# Shaping a minibinder against an archaeal transcriptional regulator

The target is a transcriptional regulator from Natronolimnohabitans, possibly just one domain of the full protein. The site combines a loop, a short helical turn and the strands on either side of that turn.

Target sequence: MGQLRTELYDSLSNHHRRRLLLELLTESPRTASISRVDDETERLEFHHVHLPKLDDYGFIEWHRSLCCIERGPRFDDARPILEQVAADTDRFSTCN

The 84-residue starting minibinder: SKERYARRLRGGLERARQEGLDPLVIEILKRLIAFIENLPPERVTVRAITEFLEGERAAAPESKKQIVADAMKRVGQILFGPNN

This is the structural model for those sequences.
């Protein structure tokens, strides 16, 4: 239980990992590509660091050969926190 | 869902034929469609599709394994990519 919280906070500490997990709340399965990133270093880091980390934690299931991802076996354990983060993000995003 | 996957794969097969892709790619798409259509809807999962395609890759001659790997990426784009 404490390990889940630690792993989830680690997962959410990076912008790309956070965005991916939040998108999986409403879209799963999806392609394993990252949009809106022009930097090749960031794209390589996404596929070589971020996807493996989330897959190892069990928050996603990464089907490498199809280049797609879906919610992993531990995603439902993370869902309450992800939904809270999504609600907070939407509140800040609508503050214009 | 089973119906959505089958519909997208049939469209992808048609485009692959029009593009003149390798006959092995065409055959793999046809076999995948048949595989999905013979499963009950609740068993049509990304895992089932992945396992089916990995079986095709394992059965392929070594000289054709890259063609199969490319077909698997194409399947991912057909099923989960943007409509284009």
């Amino acid at each position: 239980m404490g390990q889940l919280r630690t792993e989830l906070y680690d997962s959410l500490s990076n912008h790309h990992r956070r965005r991916l997990l939040l998108e999986l709340l409403t879209e799963s399965p999806r392609t394993a590509s990252i949009s809106r990133v022009d930097d090749e270093t960031e794209r390589l880091e996404f596929h070589h660091v971020h996807l493996p980390k989330l897959d190892d934690y069990g928050f996603i299931e990464w089907h490498r050969s199809l280049c797609c991802i879906e919610r992993g076996p531990r995603f439902d354990d993370a869902r309450p926190i992800l939904e809270q983060v999504a609600a907070d993000t939407d509140r800040f995003s609508t503050c214009n | 869902s089973k119906e959505r996957y089958a519909r997208r794969l049939r469209g992808g097969l048609e485009r692959a034929r029009q593009e003149g892709l390798d006959p092995l790619v065409i055959e793999i798409l046809k076999r995948l469609i048949a595989f999905i259509e013979n499963l009950p809807p609740e068993r049509v999962t990304v895992r089932a599709i992945t396992e089916f395609l990995e079986g095709e890759r394992a059965a392929a001659p070594e000289s054709k394994k890259q063609i199969v790997a490319d077909a698997m990426k194409r399947v991912g784009q057909i099923l989960f990519g943007p409509n284009n």

On the target, the loop runs from Glu27 to Thr31 and the turn from Arg64 to Leu66, while the strands supply Glu61, His63, Cys67, Cys68, Glu70 and Arg71. The binder approaches with helix 3, helix 4 and its C-terminal loop. Every structure and binding outcome here is a prediction, with no measured affinity behind it.

Each candidate is built from the current lead and compared with it. Its mutations, all in the binder, carry forward only if it takes over the lead.

## Helices 3 and 4 around the target's Leu66

The first candidate combines Leu53Asn in helix 3 with Lys73Gly in helix 4, and is predicted to weaken binding. Leu53 packs against the target's Leu66, which the polar asparagine only grazes. Glycine gives up the lysine's contact with target Cys67, and the binder's Glu54 loses its hydrogen bond to Ser65. New contacts form with His63 and Leu66, but apparently do not make up the difference.

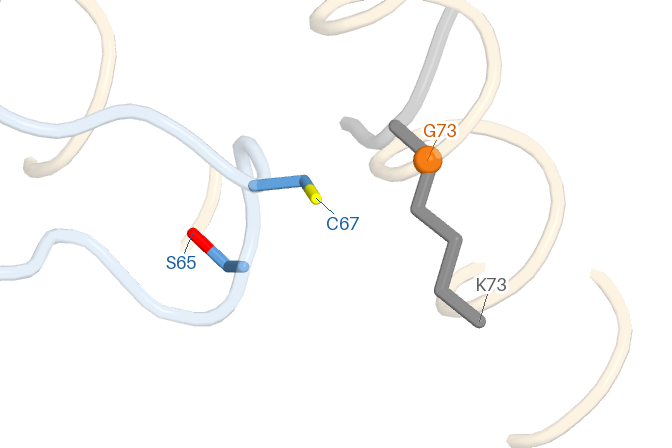
Lys73Gly beside target Ser65 and Cys67, with the old side chain in gray, the new one in orange and target residues in blue. Dashes in these pictures mark polar contacts in a single prediction; the text goes by what most predictions agree on, which may be fewer bonds.

Met72Ser with Gly76His, both in helix 4, gives a much poorer predicted binder. Met72 rests on the target's Ser65, and Gly76 lies just within reach of Thr31 and Leu66. The mutant cannot be placed on the target with confidence. Serine may leave a gap, or histidine may crowd a spot where glycine needs almost no room.

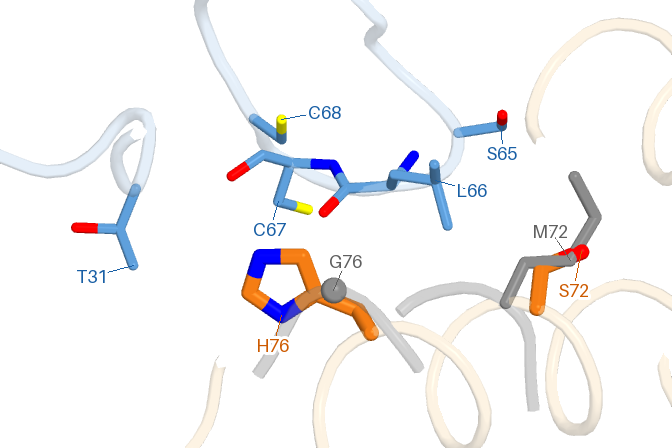
Gly76His and Met72Ser with target Thr31, Ser65, Leu66, Cys67 and Cys68.

For Thr50Met in helix 3 and Gly81Leu in the C-terminal loop, the predicted effect is negative. Both larger side chains find partners: methionine adds the target's His63 to the threonine's contact with Leu66, and leucine settles against Thr31. However, the binder's Met72, Lys73 and Phe80 lose their contacts with Ser65, Cys67 and Arg30, respectively. Added bulk seems to shift the fit at a cost elsewhere.

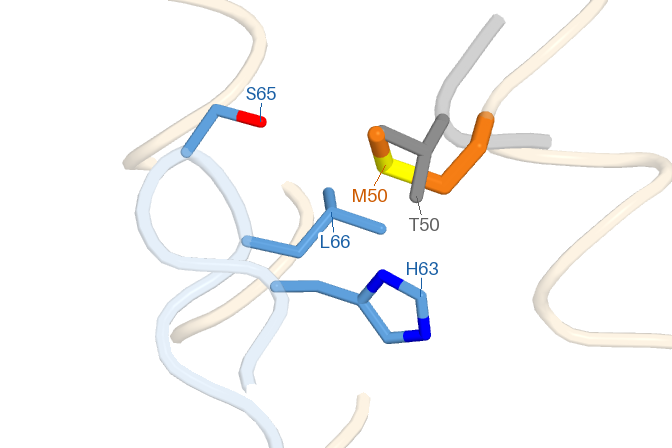
Thr50Met next to target His63, Ser65 and Leu66.

Two helix 3 mutations, Val46His and Ile49Trp, are expected to hurt badly. Val46 nestles among the target's Pro29, His63 and Glu70, while Ile49 brushes Leu66. With rings at both positions, no reliable complex emerges. Crowding is plausible, though either mutation could be responsible.

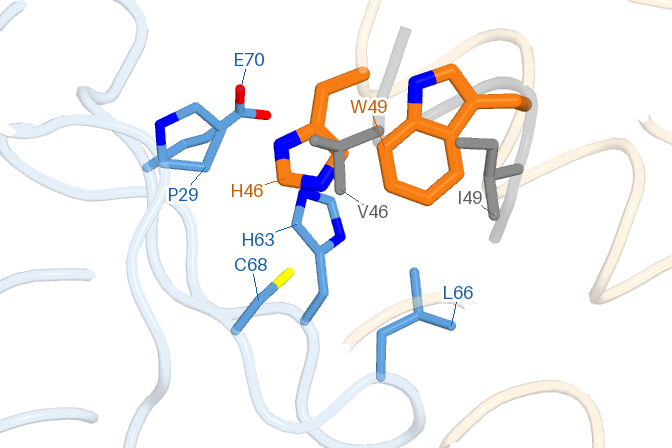
Val46His and Ile49Trp near target Pro29, His63, Leu66, Cys68 and Glu70.

Pairing Met72Trp in helix 4 with Phe80Gly in the C-terminal loop is predicted to weaken binding sharply. Glycine removes the ring that lies against the target's Pro29, Arg30 and Cys68, while tryptophan puts a rigid group where flexible methionine meets Ser65. The binding arrangement becomes too uncertain to tell which matters more.

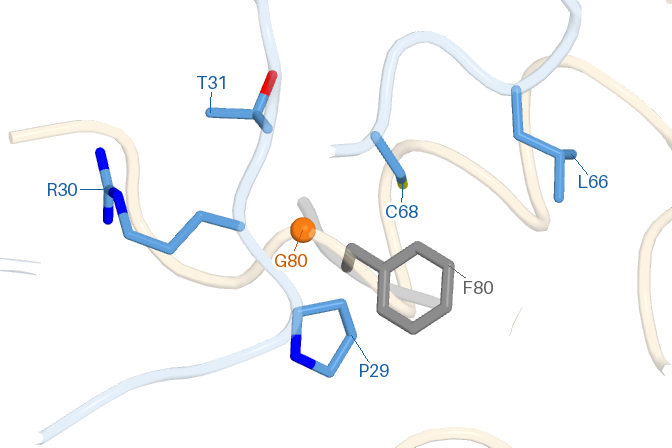
Phe80Gly with target Pro29, Arg30, Thr31, Leu66 and Cys68.

## The margins of the interface

Arg57Gln in helix 3 and Gln77Glu in helix 4 leave predicted binding essentially unchanged. Neither side chain at position 57 has a stable partner, and the glutamate loses only a faint contact with the target's Thr31. These peripheral changes appear tolerated, but the starting design remains the current lead.

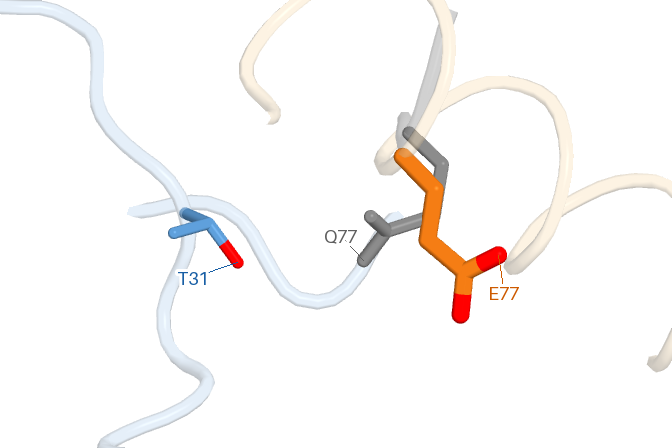
Gln77Glu and the target's Thr31.

The next candidate, Leu53Lys in helix 3 with Gly76Thr in helix 4, is a far poorer predicted binder. Both original residues lie by the target's Leu66, and the mutant has no dependable position on the target. Lysine brings a charge to a hydrophobic contact, and threonine adds a branched side chain where there was none. Either could disturb this patch.

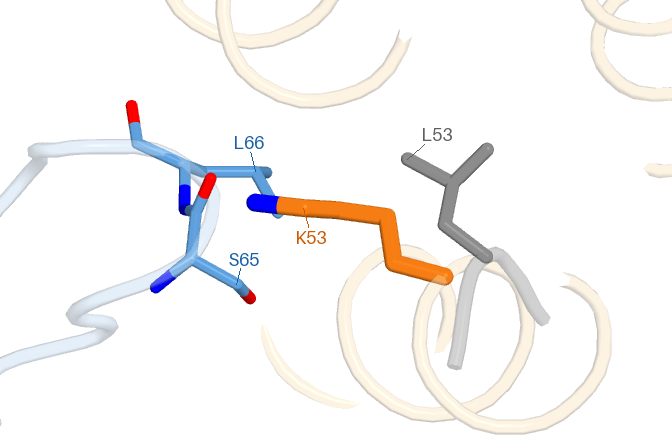
Leu53Lys, with the variant overlaid on the earlier design's pose, beside target Ser65 and Leu66.

Glu27Ala, in the binder's helix 2, is expected to hurt when combined with Arg57Gln in helix 3. Neither position touches the target consistently before or after, so contacts do not explain the result. Arg57Gln was tolerated in another pairing, which casts suspicion on the alanine without isolating it.

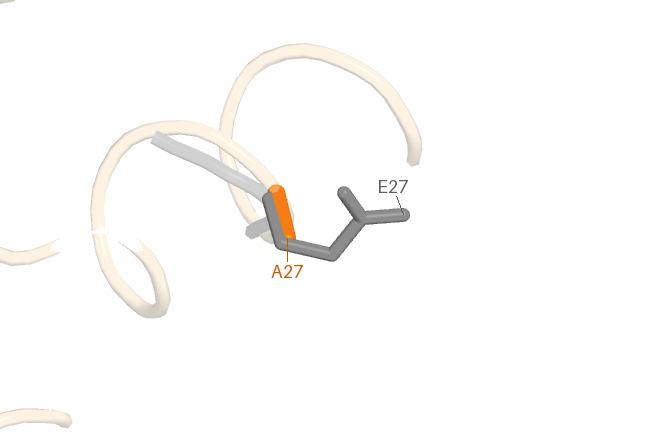
The binder's Glu27Ala, with no target residue close enough to draw.

## The start of helix 3 and the C-terminal loop

The predicted effect of Val46Arg in helix 3 and Phe80Met in the C-terminal loop is strongly negative. Both original side chains pack against the target's Pro29, and replacing them leaves no convincing complex. Arginine could in principle pair with target Glu70, but may be too long for the space valine fills. Methionine, meanwhile, lacks phenylalanine's flat face.

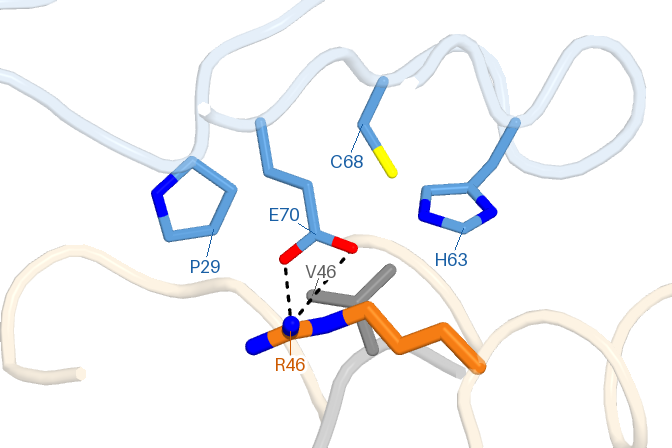
Val46Arg among target Pro29, His63, Cys68 and Glu70.

Arg47Glu in helix 3, together with Phe80Leu in the loop, is predicted to weaken binding greatly. Leucine keeps the phenylalanine's contacts with the target's Pro29, Arg30 and Cys68. Position 47, however, trades a salt bridge with target Glu61 for a negative charge close to that same acid, and the binder's Val46 slips off Glu70. Repulsion is the likelier explanation, although the mutations are not tested separately.

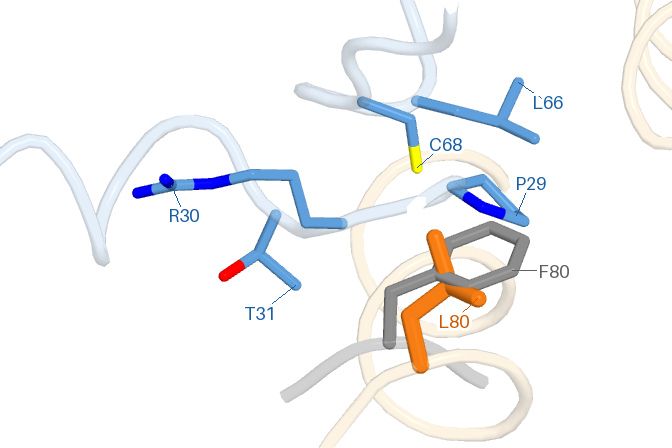
Phe80Leu beside target Pro29, Arg30, Thr31, Leu66 and Cys68.

With Val46Gln in helix 3 and Gly81Tyr in the loop, the candidate is a much poorer predicted binder. Glutamine is longer and more polar than the valine seated against the target's Pro29, His63 and Glu70. Tyrosine adds a large ring where glycine just skims Thr31. No trustworthy arrangement results, so crowding at either spot remains a guess.

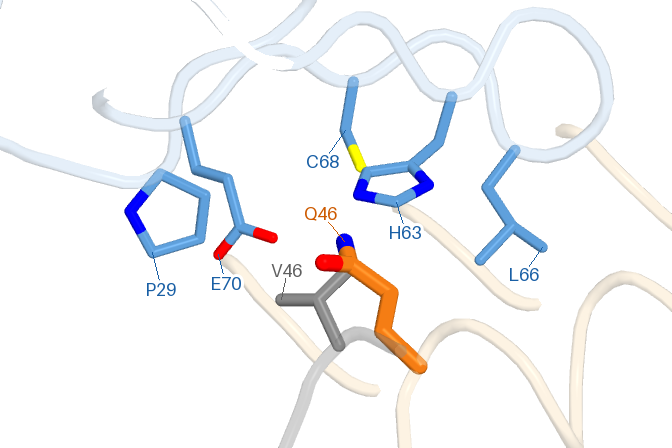
Val46Gln with target Pro29, His63, Leu66, Cys68 and Glu70.

Thr45Arg, in the loop before helix 3, and Phe80Asp, in the C-terminal loop, are together predicted to strengthen binding. Threonine has no lasting target contact, whereas arginine lies along Glu70, forms a salt bridge with it and hydrogen bonds to the backbone of Arg71. Aspartate gives up the ring's packing on Pro29 and Cys68 for a salt bridge to the target's Arg30 and a hydrogen bond to the Thr31 backbone.

The binder's Tyr5 now meets Pro29, and Val46 reaches Cys68 and makes a backbone hydrogen bond to Glu70. Matching opposite charges at two separate places probably helps, though the credit cannot be divided. This candidate becomes the current lead.

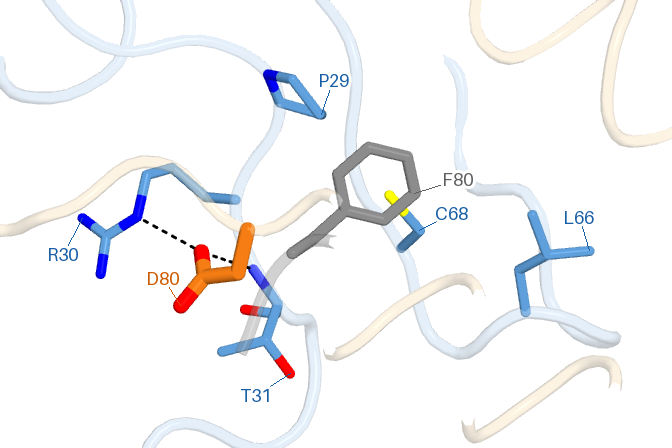
Phe80Asp near target Pro29, Arg30, Thr31, Leu66 and Cys68.

Adding Val75Ile in helix 4 and Asn83Ala near the C-terminus has a roughly neutral predicted effect. Their glancing contacts, with the target's Leu66 and Glu27 respectively, disappear and evidently matter little. Neither mutation is kept.

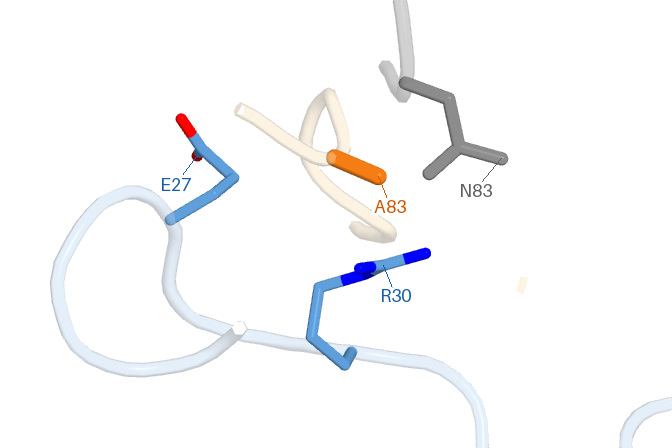
Asn83Ala with target Glu27 and Arg30.

## Around the target's Pro29 and acidic strands

Arg4Tyr in helix 1 and Asp80Tyr in the C-terminal loop are expected to hurt considerably. Position 4 loses its hydrogen bond to the backbone of target Ser28. Tyr80 restores aromatic packing on Pro29 and Cys68 but cannot form the salt bridge with Arg30. The binder's Arg45 also lets go of Glu70, and Tyr5 leaves Pro29. The recovered packing seems a poor exchange for these losses.

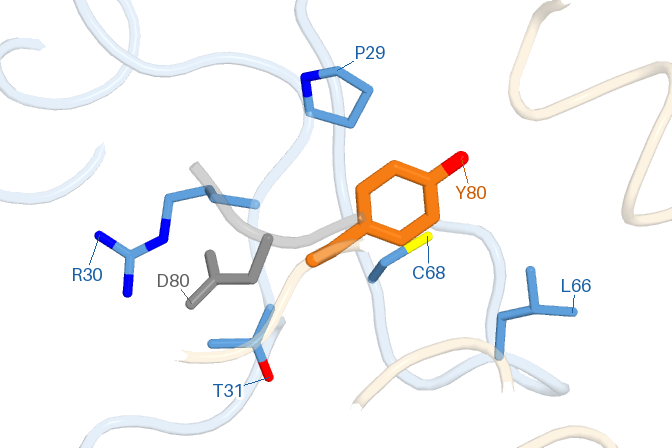
Asp80Tyr beside target Pro29, Arg30, Thr31, Leu66 and Cys68.

Changing the same pair of loop positions that produced the current lead, now with Arg45Ile and Asp80Glu, has a large negative predicted effect. Isoleucine can supply neither the salt bridge to the target's Glu70 nor the side-chain hydrogen bond to Arg71. Glutamate keeps its charge, but its extra carbon may spoil the fit against Arg30 and Thr31. The complex is too uncertain to check either idea.

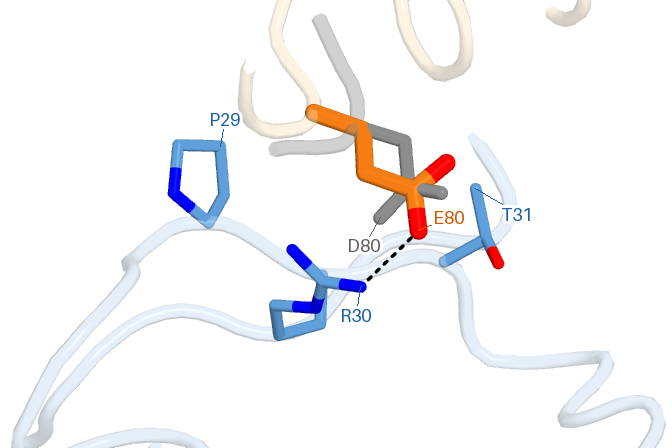
Asp80Glu with target Pro29, Arg30 and Thr31.

Tyr5Asn in helix 1 plus Gly81Gln in the C-terminal loop makes a far poorer predicted binder. Asparagine loses the tyrosine's packing against the target's Pro29. At position 81, a backbone-to-backbone hydrogen bond with Pro29 gives way to a backbone hydrogen bond to Arg30. Losing hold of the proline from both positions may account for the drop.

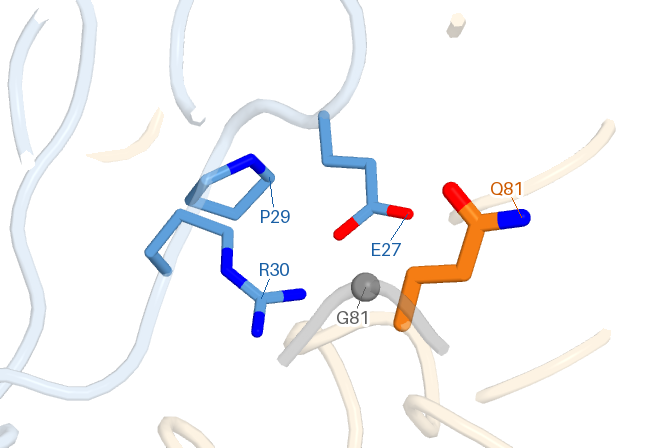
Gly81Gln near target Glu27, Pro29 and Arg30.

Back in helix 3, Arg47His and Leu53Tyr are predicted to weaken binding severely. In the current lead, Arg47 forms a salt bridge with the target's Glu61, lies against His63 and hydrogen bonds to Glu70 through its backbone, while Leu53 only brushes Leu66. The mutant has no well-defined placement. Histidine, shorter and mostly uncharged, is unlikely to preserve the salt bridge, and tyrosine's bulk may contribute too.

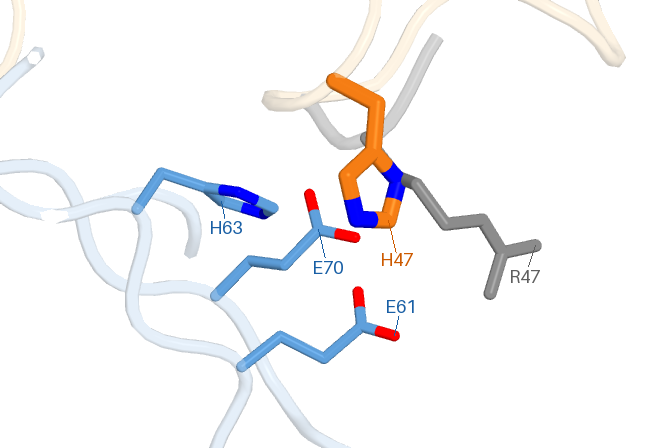
Arg47His with target Glu61, His63 and Glu70.

Gly81Ser and Pro82Asn, neighbors in the C-terminal loop, are expected to help. Serine keeps the backbone hydrogen bond to the target's Pro29, adds another to that residue's backbone through its hydroxyl, and rests against Glu27. Asparagine packs on Arg30, where proline merely grazes Glu27. Small polar residues appear to suit this loop, and removing proline may let the backbone adjust. Both mutations enter the current lead.

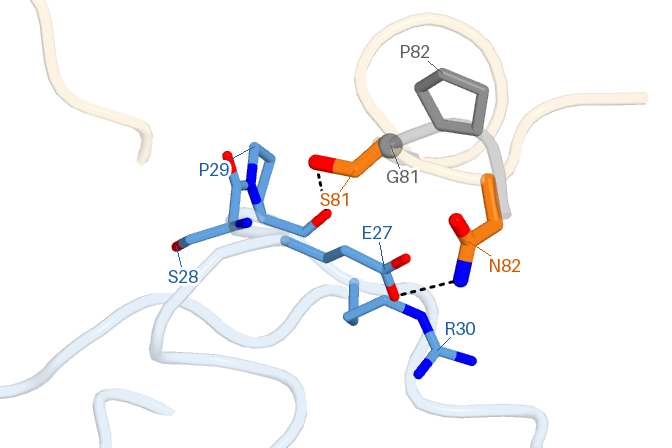
Gly81Ser and Pro82Asn alongside target Glu27, Ser28, Pro29 and Arg30.

## What this target wants

The best design carries Thr45Arg, Phe80Asp, Gly81Ser and Pro82Asn. It is a far better predicted binder than the start, and its interface is modelled with confidence.

Final sequence: SKERYARRLRGGLERARQEGLDPLVIEILKRLIAFIENLPPERVRVRAITEFLEGERAAAPESKKQIVADAMKRVGQILDSNNN

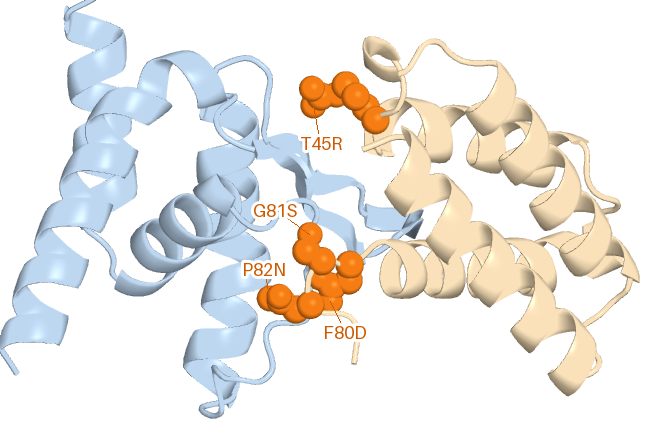
The final complex, with the target in pale blue, the binder in pale orange and side chains that differ from the start as orange spheres.

The predictions favor long, positive side chains facing the target's acidic strands. In the final binder, Arg45 pairs with both Glu61 and Glu70, and Arg47 with Glu61. Between these arginines, compact Val46 fits against the target's Pro29, His63, Cys68 and Glu70.

Along the target's loop, they favor a short acid at binder position 80 to meet Arg30 and Thr31, followed by small polar residues at 81 and 82. The binder's Tyr5 covers Pro29, and Gln77 hydrogen bonds to Thr31. Around the helical turn, the original residues remain preferred: Thr50 and Met72 against the target's Leu66, Glu54 bonded to Ser65, and Lys73 on Cys67.

Because mutations come in pairs, the cautions are inferences. The predictions argue against larger side chains at binder positions 46 and 76, bulky ones at 81, polar or aromatic replacements for Leu53, and loss of the positive charge at 45 or 47, especially an acid beside the target's Glu61.